# Side-chain swaps in a minibinder against a bacterial NmrA-like domain-containing protein

Target sequence: MIRAAMKDVHGVFSVLPGDLAEADEVRFGCAIADLAVESGVAHLVYSSGASVGEKLTGVARFDAKPRIEAHVRALPITATIVRPMIFMEMLVRPMYGLDEDRYTFFLRPDQSMQLIAVEDIGKFVAALFADRERFGGETLKIASDTVTGRDLEAFFSEAAGRPIAYTRFPEEVLAGNPDLGQMAASLEDGP

Starting binder sequence: MIKVEKKTIKVKGKDRTVTAIYIEGYGPPAYAFDPDEDMDPEERKEFLEEAVNELFEVLLKLEQ

In silico complex, binder last:
């Protein structure tokens, strides 16, 4: 029985795959948080995402995490919401063109972006669990590094041994694809 | 459907136990931790780091 297995646990760390349908991501994210409350967990840490802003976007994939965040904040539990910035591992997805001579991404070449290595996330979260009183109720962005598109251009070109130009997705591409457009919009005003 | 079970992970060659929270058809999107595990503060830090990183490996795999 779930109650027996959750007896005497102290903390819960929760993160959900971003490729779930919005309804499923919300349902499961909220259910895990509810289980933590029901089980008497002292500290819940929920991992949200880089694209979460102040209001809902109207694009289903991007609205699951804000809805889960709101649910967690309303629960009678000490909770910390962590928002990992752009995963460094994301940068090498084929759709961005690292294997070509033209790399295309969401931010302008002169715009700063915060990146996080997955291996660093555990370090941040371990620190949160070590100080529940300090971090309870907080929402925190976490990052390993800050770079620009121009920095990426130079880095990618050097590593590949050939010129790789960095560009932003053209406006017509962003306008024609709601997921790409919303990602770009969510990152427009970020660091 | 949520399922909960004990899982063993390795931290610097030692077996440590987490309580894994599963969603049917997916890997565990959450781990629960007992603070009374027999670990000093540095061992607990390393345990939590590895457990969290393991969940993100699951996350990255599902987003492929």
């Amino acid at each position: 029985m779930i109650r027996a297995a959750m007896k005497d646990v102290h903390g819960v760390f929760s993160v959900l795959p971003g490729d779930l349908a919005e309804a499923d991501e919300v349902r499961f994210g909220c259910a895990i948080a509810d289980l933590a409350v029901e089980s008497g967990v002292a500290h819940l840490v929920y991992s949200s995402g880089a694209s979460v802003g102040e209001k809902l976007t109207g694009v289903a994939r991007f609205d699951a995490k804000p809805r889960i965040e709101a649910h967690v904040r309303a629960l009678p539990i000490t909770a910390t919401i962590v928002r990992p910035m752009i995963f460094m591992e994301m940068l090498v997805r084929p759709m961005y063109g690292l294997d070509e001579d033209r790399y295309t991404f969401f931010l302008r070449p002169d715009q700063s972006m915060q990146l996080i290595a997955v291996e660093d996330i555990g370090k941040f979260v371990a620190a949160l669990f070590a100080d529940r009183e300090r971090f309870g109720g907080e929402t925190l962005k976490i990052a390993s590094d800050t770079v620009t598109g121009r920095d990426l251009e130079a880095f990618f070109s050097e590593a590949a041994g050939r010129p790789i130009a960095y560009t932003r997705f053209p406006e017509e591409v962003l306008a024609g694809n709601p997921d790409l457009g919303q990602m770009a919009a969510s990152l427009e005003d970020g660091p | 459907m949520i399922k909960v079970e004990k899982k063993t992970i390795k931290v610097k060659g030692k077996d440590r136990t987490v309580t894994a929270i599963y969603i049917e058809g997916y890997g565990p999107p959450a781990y629960a931790f007992d603070p009374d595990e027999d670990m000093d503060p540095e061992e607990r830090k390393e345990f939590l780091e590895e457990a969290v990183n393991e969940l993100f490996e699951v996350l990255l795999k599902l987003e492929q």

All structures and binding outcomes here were computed predictions, and none was measured experimentally.

## Step 1: Ile21 to Val, Tyr31 to Leu

With Ile21 swapped to Val and Tyr31 to Leu, predicted binding was greatly diminished. Binder Ile21 had rested against target Met6, Ile32 and Leu35, whereas the shorter Val only grazed the first two. Leu31 kept the backbone hydrogen bond to target Phe13. Thinner hydrophobic packing was a plausible cause, although losing the Tyr ring may also have mattered. The starting sequence remained the working design.

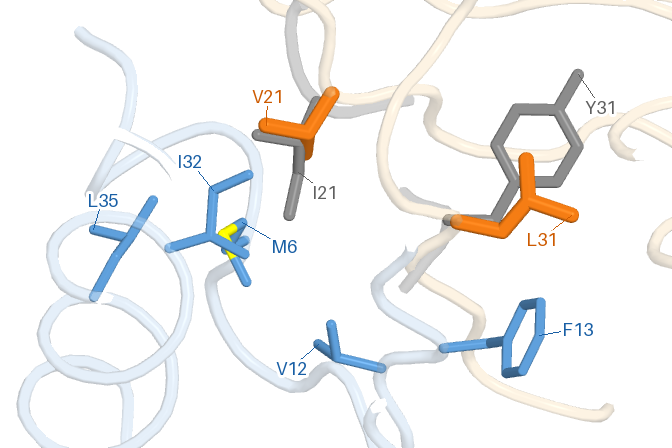
Ile21 to Val and Tyr31 to Leu near target Met6, Phe13, Ile32 and Leu35, with old side chains gray, new ones orange and target residues blue. Here and below, any dashes link polar atoms that lie close in one sampled model; only those that persist from model to model count as bonds in the text.

## Step 2: Val4 to Thr, Pro35 to Lys, Leu48 to Gln, Phe56 to Tyr

In short, Val4 to Thr, Pro35 to Lys, Leu48 to Gln and Phe56 to Tyr gave better predicted binding. Tyr56, on the binder helix, retained the contacts with target Phe13, Val15, Phe87, Val118 and Ile121 and added a hydrogen bond to target Ser47. Binder Lys35, which unlike proline has a backbone NH, gained a main-chain hydrogen bond with target Asp8.

Binder Gln48 still lay against target Ala126 and Phe129, while binder Thr4 made lighter contact than Val had. The new hydrogen bonds may have helped, but no swap was tested alone. All four entered the working design.

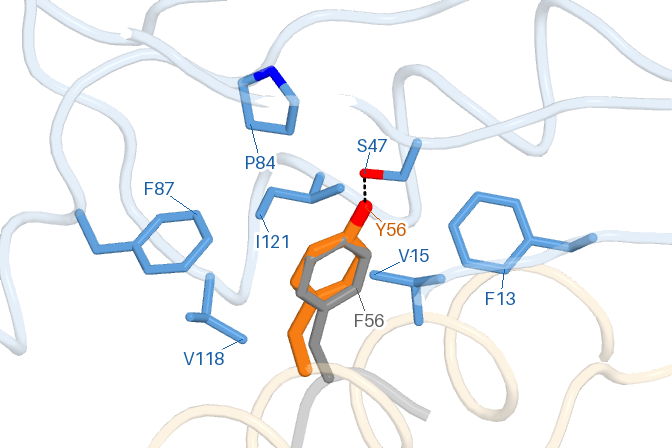
Phe56 to Tyr among target Phe13, Val15, Ser47, Phe87, Val118 and Ile121.

## Step 3: Ile23 to Leu, Ala30 to Arg

For Ile23 to Leu with Ala30 to Arg, the predicted verdict was strongly unfavorable. Binder Leu23 still met target Phe28 and Ile32. Binder Ala30 had nestled against target Ser14 and Ile32, but Arg reached instead to target Pro17 and hydrogen-bonded to the backbone of target Val15. A long, charged side chain may have fitted this close-set strand position poorly, though Leu23 could have contributed. Both swaps were dropped.

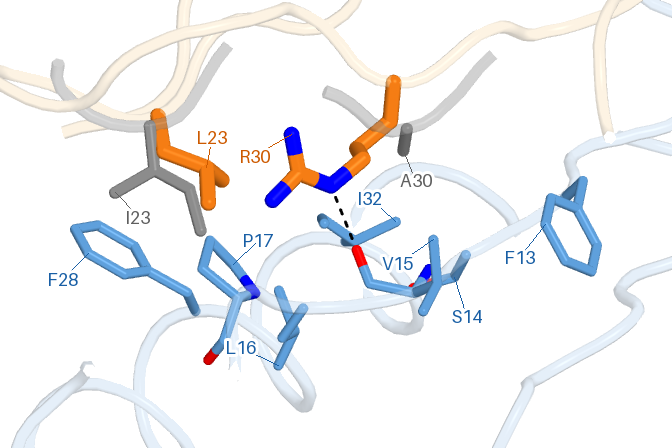
Ala30 to Arg and Ile23 to Leu beside target Ser14, Val15, Pro17, Phe28 and Ile32.

## Step 4: Ile2 to Leu, Pro29 to Ala

When Ile2 to Leu and Pro29 to Ala were tried, modelled binding rose. Binder Leu2 extended its contact along a target helix, from Ala31 alone to Phe28, Ala31 and Ile32. Binder Pro29 had lacked a stable contact in the working design, whereas the Ala29 backbone hydrogen-bonded to target Ser14 and Val15. Wider nonpolar coverage or better strand pairing could each explain the gain, which came despite some lost packing at binder Ile21, Ile23 and Tyr26. Both swaps joined the working design.

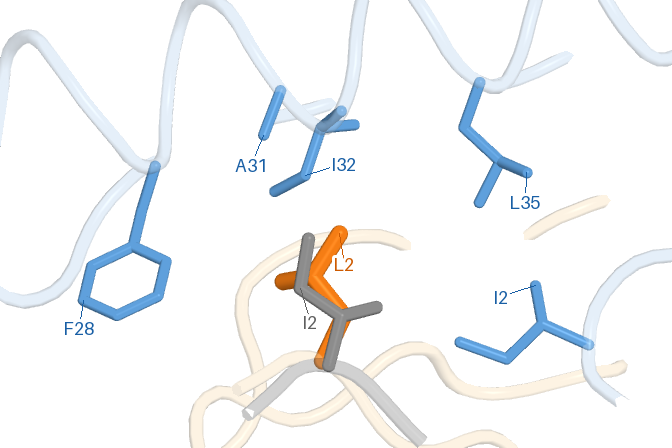
Ile2 to Leu beside target Phe28, Ala31 and Ile32.

## Step 5: Lys6 to Thr, Asn53 to Phe

In the Lys6 to Thr, Asn53 to Phe mutant, predicted binding was preserved. Binder position 6 lost only a glancing contact with target Ala5. On the binder helix, Phe53 gave up the hydrogen bonds from Asn to the backbone of target Glu119 and Gly122 and leaned on target Val118 and Glu119. Packing may have compensated for the polar bonds. Neither swap was kept.

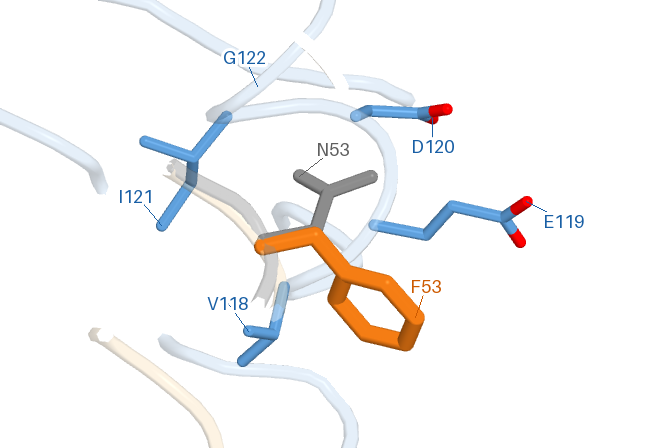
Asn53 to Phe near target Val118, Glu119 and Gly122.

## Step 6: Tyr26 to Leu, Asp34 to Ala

The prediction for Tyr26 to Leu and Asp34 to Ala came to essentially no change. Binder Leu26 covered target Leu20 as Tyr had, suggesting that an aliphatic side chain sufficed there. Binder position 34 only skimmed the target loop around Asp8, before and after. The salt bridge from binder Glu63 to target Arg93 disappeared without evident cost. The working design was unchanged.

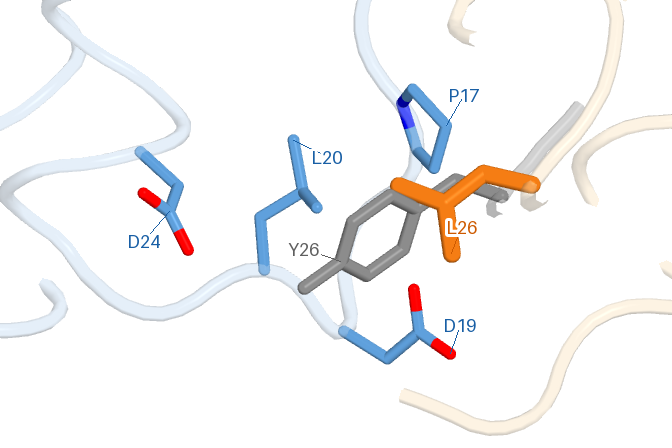
Tyr26 to Leu next to target Pro17 and Leu20.

## Step 7: Glu63 to Lys, Gln64 to Lys

The computed verdict on Glu63 to Lys and Gln64 to Lys was neutral. Charge reversal at binder position 63 removed both the salt bridge with target Arg93 and the contact with target Gly18, and binder position 64 stayed unengaged. An ion pair at a helix end competes with water, which may explain why it seemed dispensable. Neither Lys was retained.

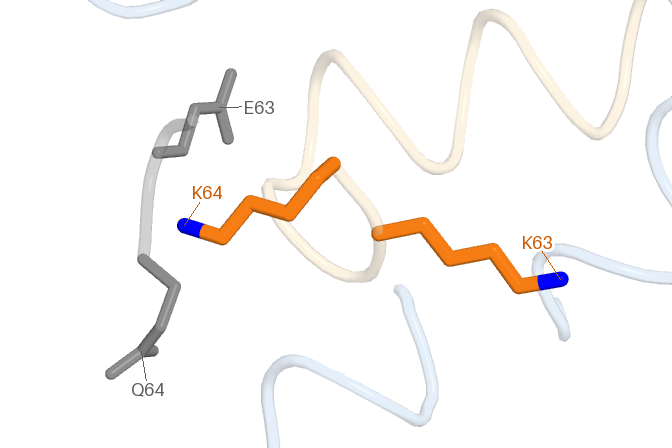
Glu63 to Lys and Gln64 to Lys, with the old binder overlaid on the new pose and no target residue close enough to draw.

## Step 8: Lys45 to Val, Gln48 to His, Tyr56 to Phe, Glu63 to Gln

On trying Lys45 to Val, Gln48 to His, Tyr56 to Phe and Glu63 to Gln, modelled binding held steady. Binder Phe56 lost the hydrogen bond to target Ser47 but kept its ring in the hydrophobic pocket, so the hydroxyl appeared nonessential. Binder His48 preserved the contacts with target Ala126 and Phe129, Val45 remained peripheral, and Gln63 gave up the salt bridge. None was carried forward.

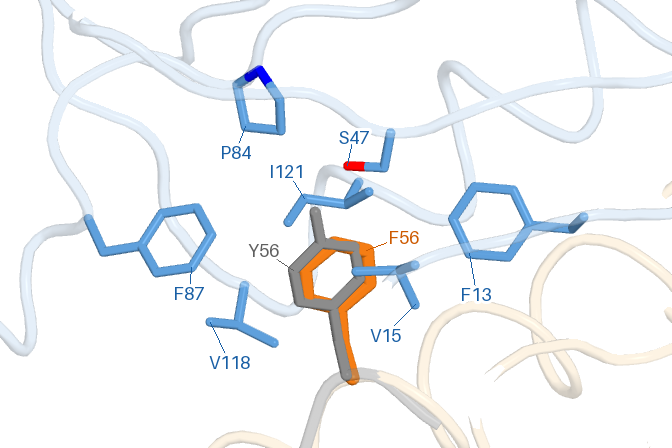
Tyr56 to Phe among target Phe13, Val15, Ser47, Phe87 and Ile121.

## Step 9: Lys3 to Ile, Ile23 to Met, Glu49 to Gln, Leu59 to Glu

Swapping Lys3 to Ile, Ile23 to Met, Glu49 to Gln and Leu59 to Glu diminished predicted binding. Binder Leu59 had covered target Val15 and Pro17, but Glu only brushed target Val15 and Gly18. Binder Met23 added contacts with target Leu16 and Leu20, Gln49 kept those with target Gly122 and Lys123, and Ile3 did not engage. A carboxylate beside nonpolar surface may have been costly, as may the loss of the strand-favoring Ile23. The set was discarded.

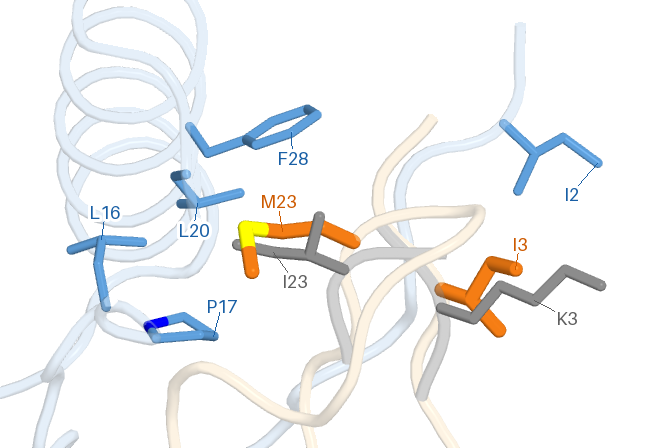
Ile23 to Met and Lys3 to Ile, with target Ile2, Leu16, Pro17, Leu20 and Phe28.

## Step 10: Lys45 to Gln, Leu59 to Lys

Briefly, Lys45 to Gln with Leu59 to Lys was predicted to make little difference. Binder Lys59 left target Pro17 but stayed against target Val15 and hydrogen-bonded to the backbone of target Leu16. Its long aliphatic stem may have stood in for Leu better than the shorter Glu did. Binder Gln45, like Lys, hardly reached target Ala126. The working design stood.

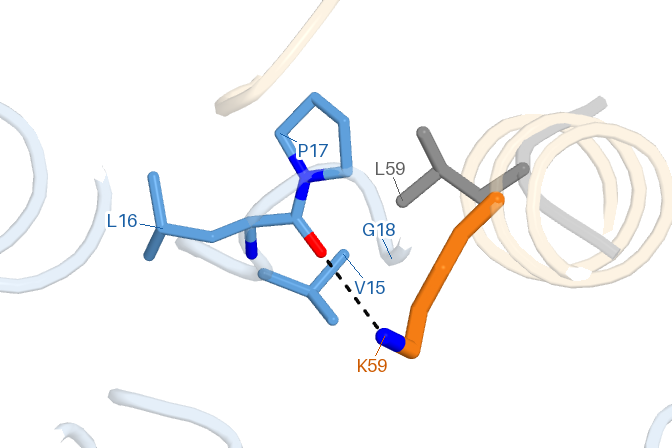
Leu59 to Lys near target Val15, Leu16 and Pro17.

## Step 11: Ala29 to Phe, Asp34 to Thr

For Ala29 to Phe and Asp34 to Thr, the modelled verdict was neutral. Binder Phe29 kept the backbone hydrogen bonds and added packing on target Leu16, Pro17 and Phe28, while binder Thr34 settled against target Asp8. However, binder Leu2 slipped off target Ala31 and Ile32, and binder Ile23 left target Pro17. The ring may therefore have redistributed packing more than it added any. Neither swap was adopted.

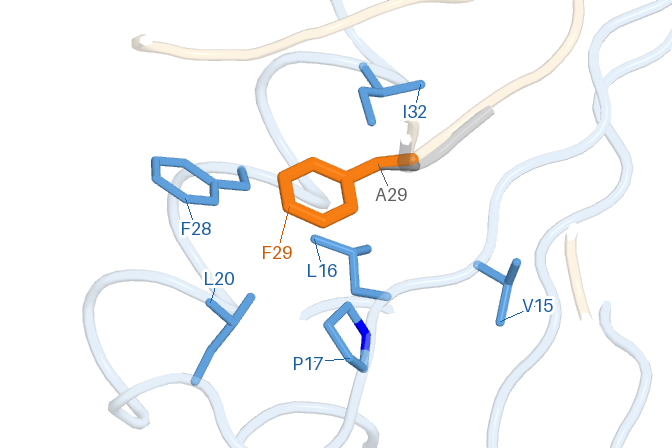
Ala29 to Phe beside target Val15, Leu16, Pro17 and Phe28.

## Step 12: Tyr31 to Trp, Phe33 to Tyr

With Tyr31 to Trp and Phe33 to Tyr tried together, modelled binding dropped. Both binder residues kept their backbone pairing with the target strand, and Tyr33 still met target Phe129 while also touching target Gly11. Binder Tyr56 lost its packing on target Ser47. These small changes did not clearly explain the decline, though the larger rings may have fitted less well. Both swaps were set aside.

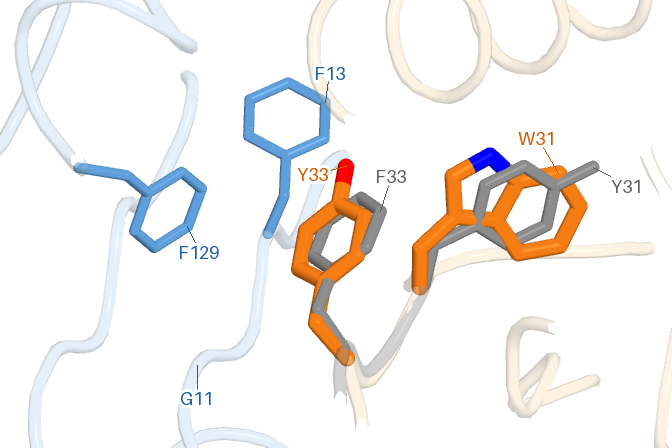
Phe33 to Tyr and Tyr31 to Trp near target Gly11, Phe13 and Phe129.

## Step 13: Lys6 to Arg, Ala32 to Gly, Tyr56 to His, Leu60 to Val

The mutant carrying Lys6 to Arg, Ala32 to Gly, Tyr56 to His and Leu60 to Val preserved predicted binding. Binder His56 kept a ring in the pocket and a hydrogen bond to target Ser47. Binder Gly32 lost target Met6, and binder Val60 lost target Val118 while holding target Phe87. New contacts from binder Arg6 and Thr19 to target Ala5 may have offset these losses. The working design was left as it was.

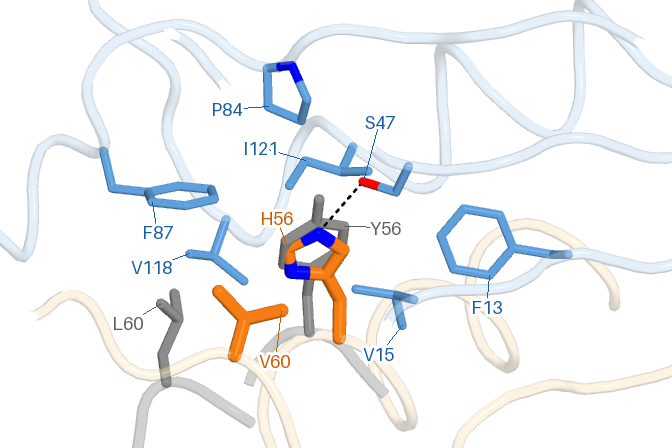
Tyr56 to His and Leu60 to Val near target Phe13, Ser47, Phe87 and Val118.

## Step 14: Leu2 to Lys, Phe33 to Leu, Asn53 to Glu, Glu63 to Gln

In sum, Leu2 to Lys, Phe33 to Leu, Asn53 to Glu and Glu63 to Gln gave worse predicted binding. Binder Lys2 abandoned the nonpolar patch of target Phe28, Ala31 and Ile32. Binder Leu33 still reached target Phe129, though without an aromatic ring. Binder Glu53 lost the hydrogen bonds Asn had made, and binder Gln63 hydrogen-bonded to target Arg93 in place of the salt bridge. Since positions 53 and 63 had tolerated change before, positions 2 and 33 seemed the likelier causes. All four swaps were discarded.

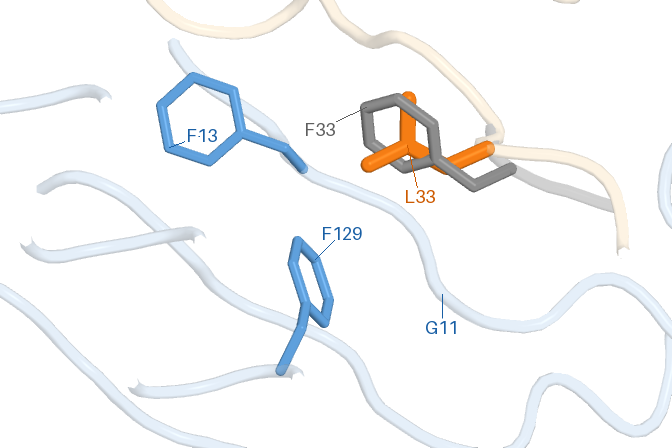
Phe33 to Leu beside target Gly11, Phe13 and Phe129.

## Step 15: Phe33 to Asn, Gln64 to Ala

The predicted verdict on Phe33 to Asn with Gln64 to Ala was strongly unfavorable. Binder Asn33 retained the backbone hydrogen bonds to target His10 and Gly11 but no longer reached target Phe129. Binder position 64 had no lasting contact in either form, so replacing the hydrophobic ring with a small polar group was the probable cause. Neither swap was kept.

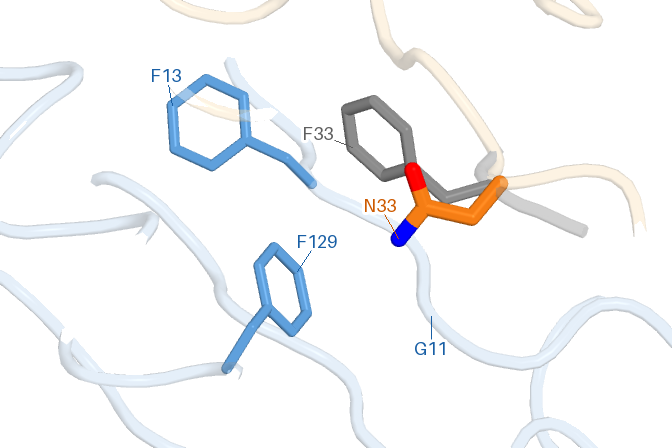
Phe33 to Asn beside target Gly11, Phe13 and Phe129.

## Final design

The best design was the one from step 4, carrying Ile2 to Leu, Val4 to Thr, Pro29 to Ala, Pro35 to Lys, Leu48 to Gln and Phe56 to Tyr. It was predicted to bind far better than the starting sequence, with a confidently modelled interface.

Final binder sequence: MLKTEKKTIKVKGKDRTVTAIYIEGYGPAAYAFDKDEDMDPEERKEFQEEAVNELYEVLLKLEQ

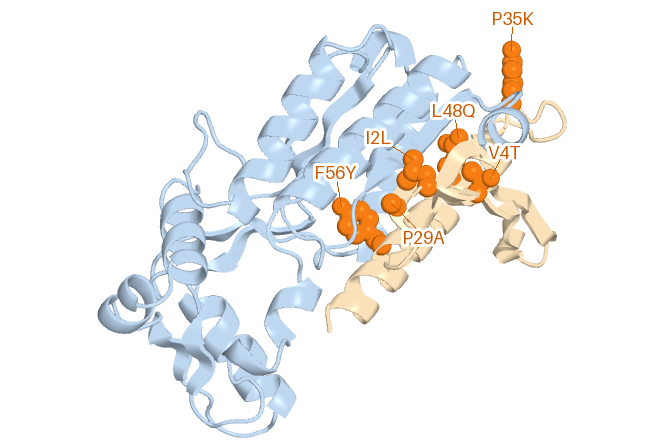
The final complex, with the target pale blue, the binder pale orange and side chains that differ from the start as orange spheres.

## What the predictions favored

The predictions favored a binder strand, residues 29 to 33, paired by its backbone with target His10 through Val15. The best design had non-proline residues at binder positions 29 and 35, a small Ala at 30, Tyr at 31 and Phe at 33 against target Phe129. Every step that altered position 30, 31 or 33 fared worse, although none changed one alone.

Hydrophobic side chains flanked this strand. Binder Leu2, Ile21 and Ile23 covered the target surface formed by Met6, Pro17, Phe28, Ala31 and Ile32. On the binder helix, Val52, Leu55 and Tyr56 lay against the patch around target Phe13, Val15 and Ile121, with Phe or His also tolerated at 56. Binder positions 6, 26, 34, 45, 48, 53, 63 and 64 appeared permissive, and the salt bridge to target Arg93 seemed optional.

With the caveat that swaps came in groups, the predictions argued against shortening binder Ile21, replacing Ile23, or placing Arg at 30, Asn at 33, Lys at 2 or Glu at 59.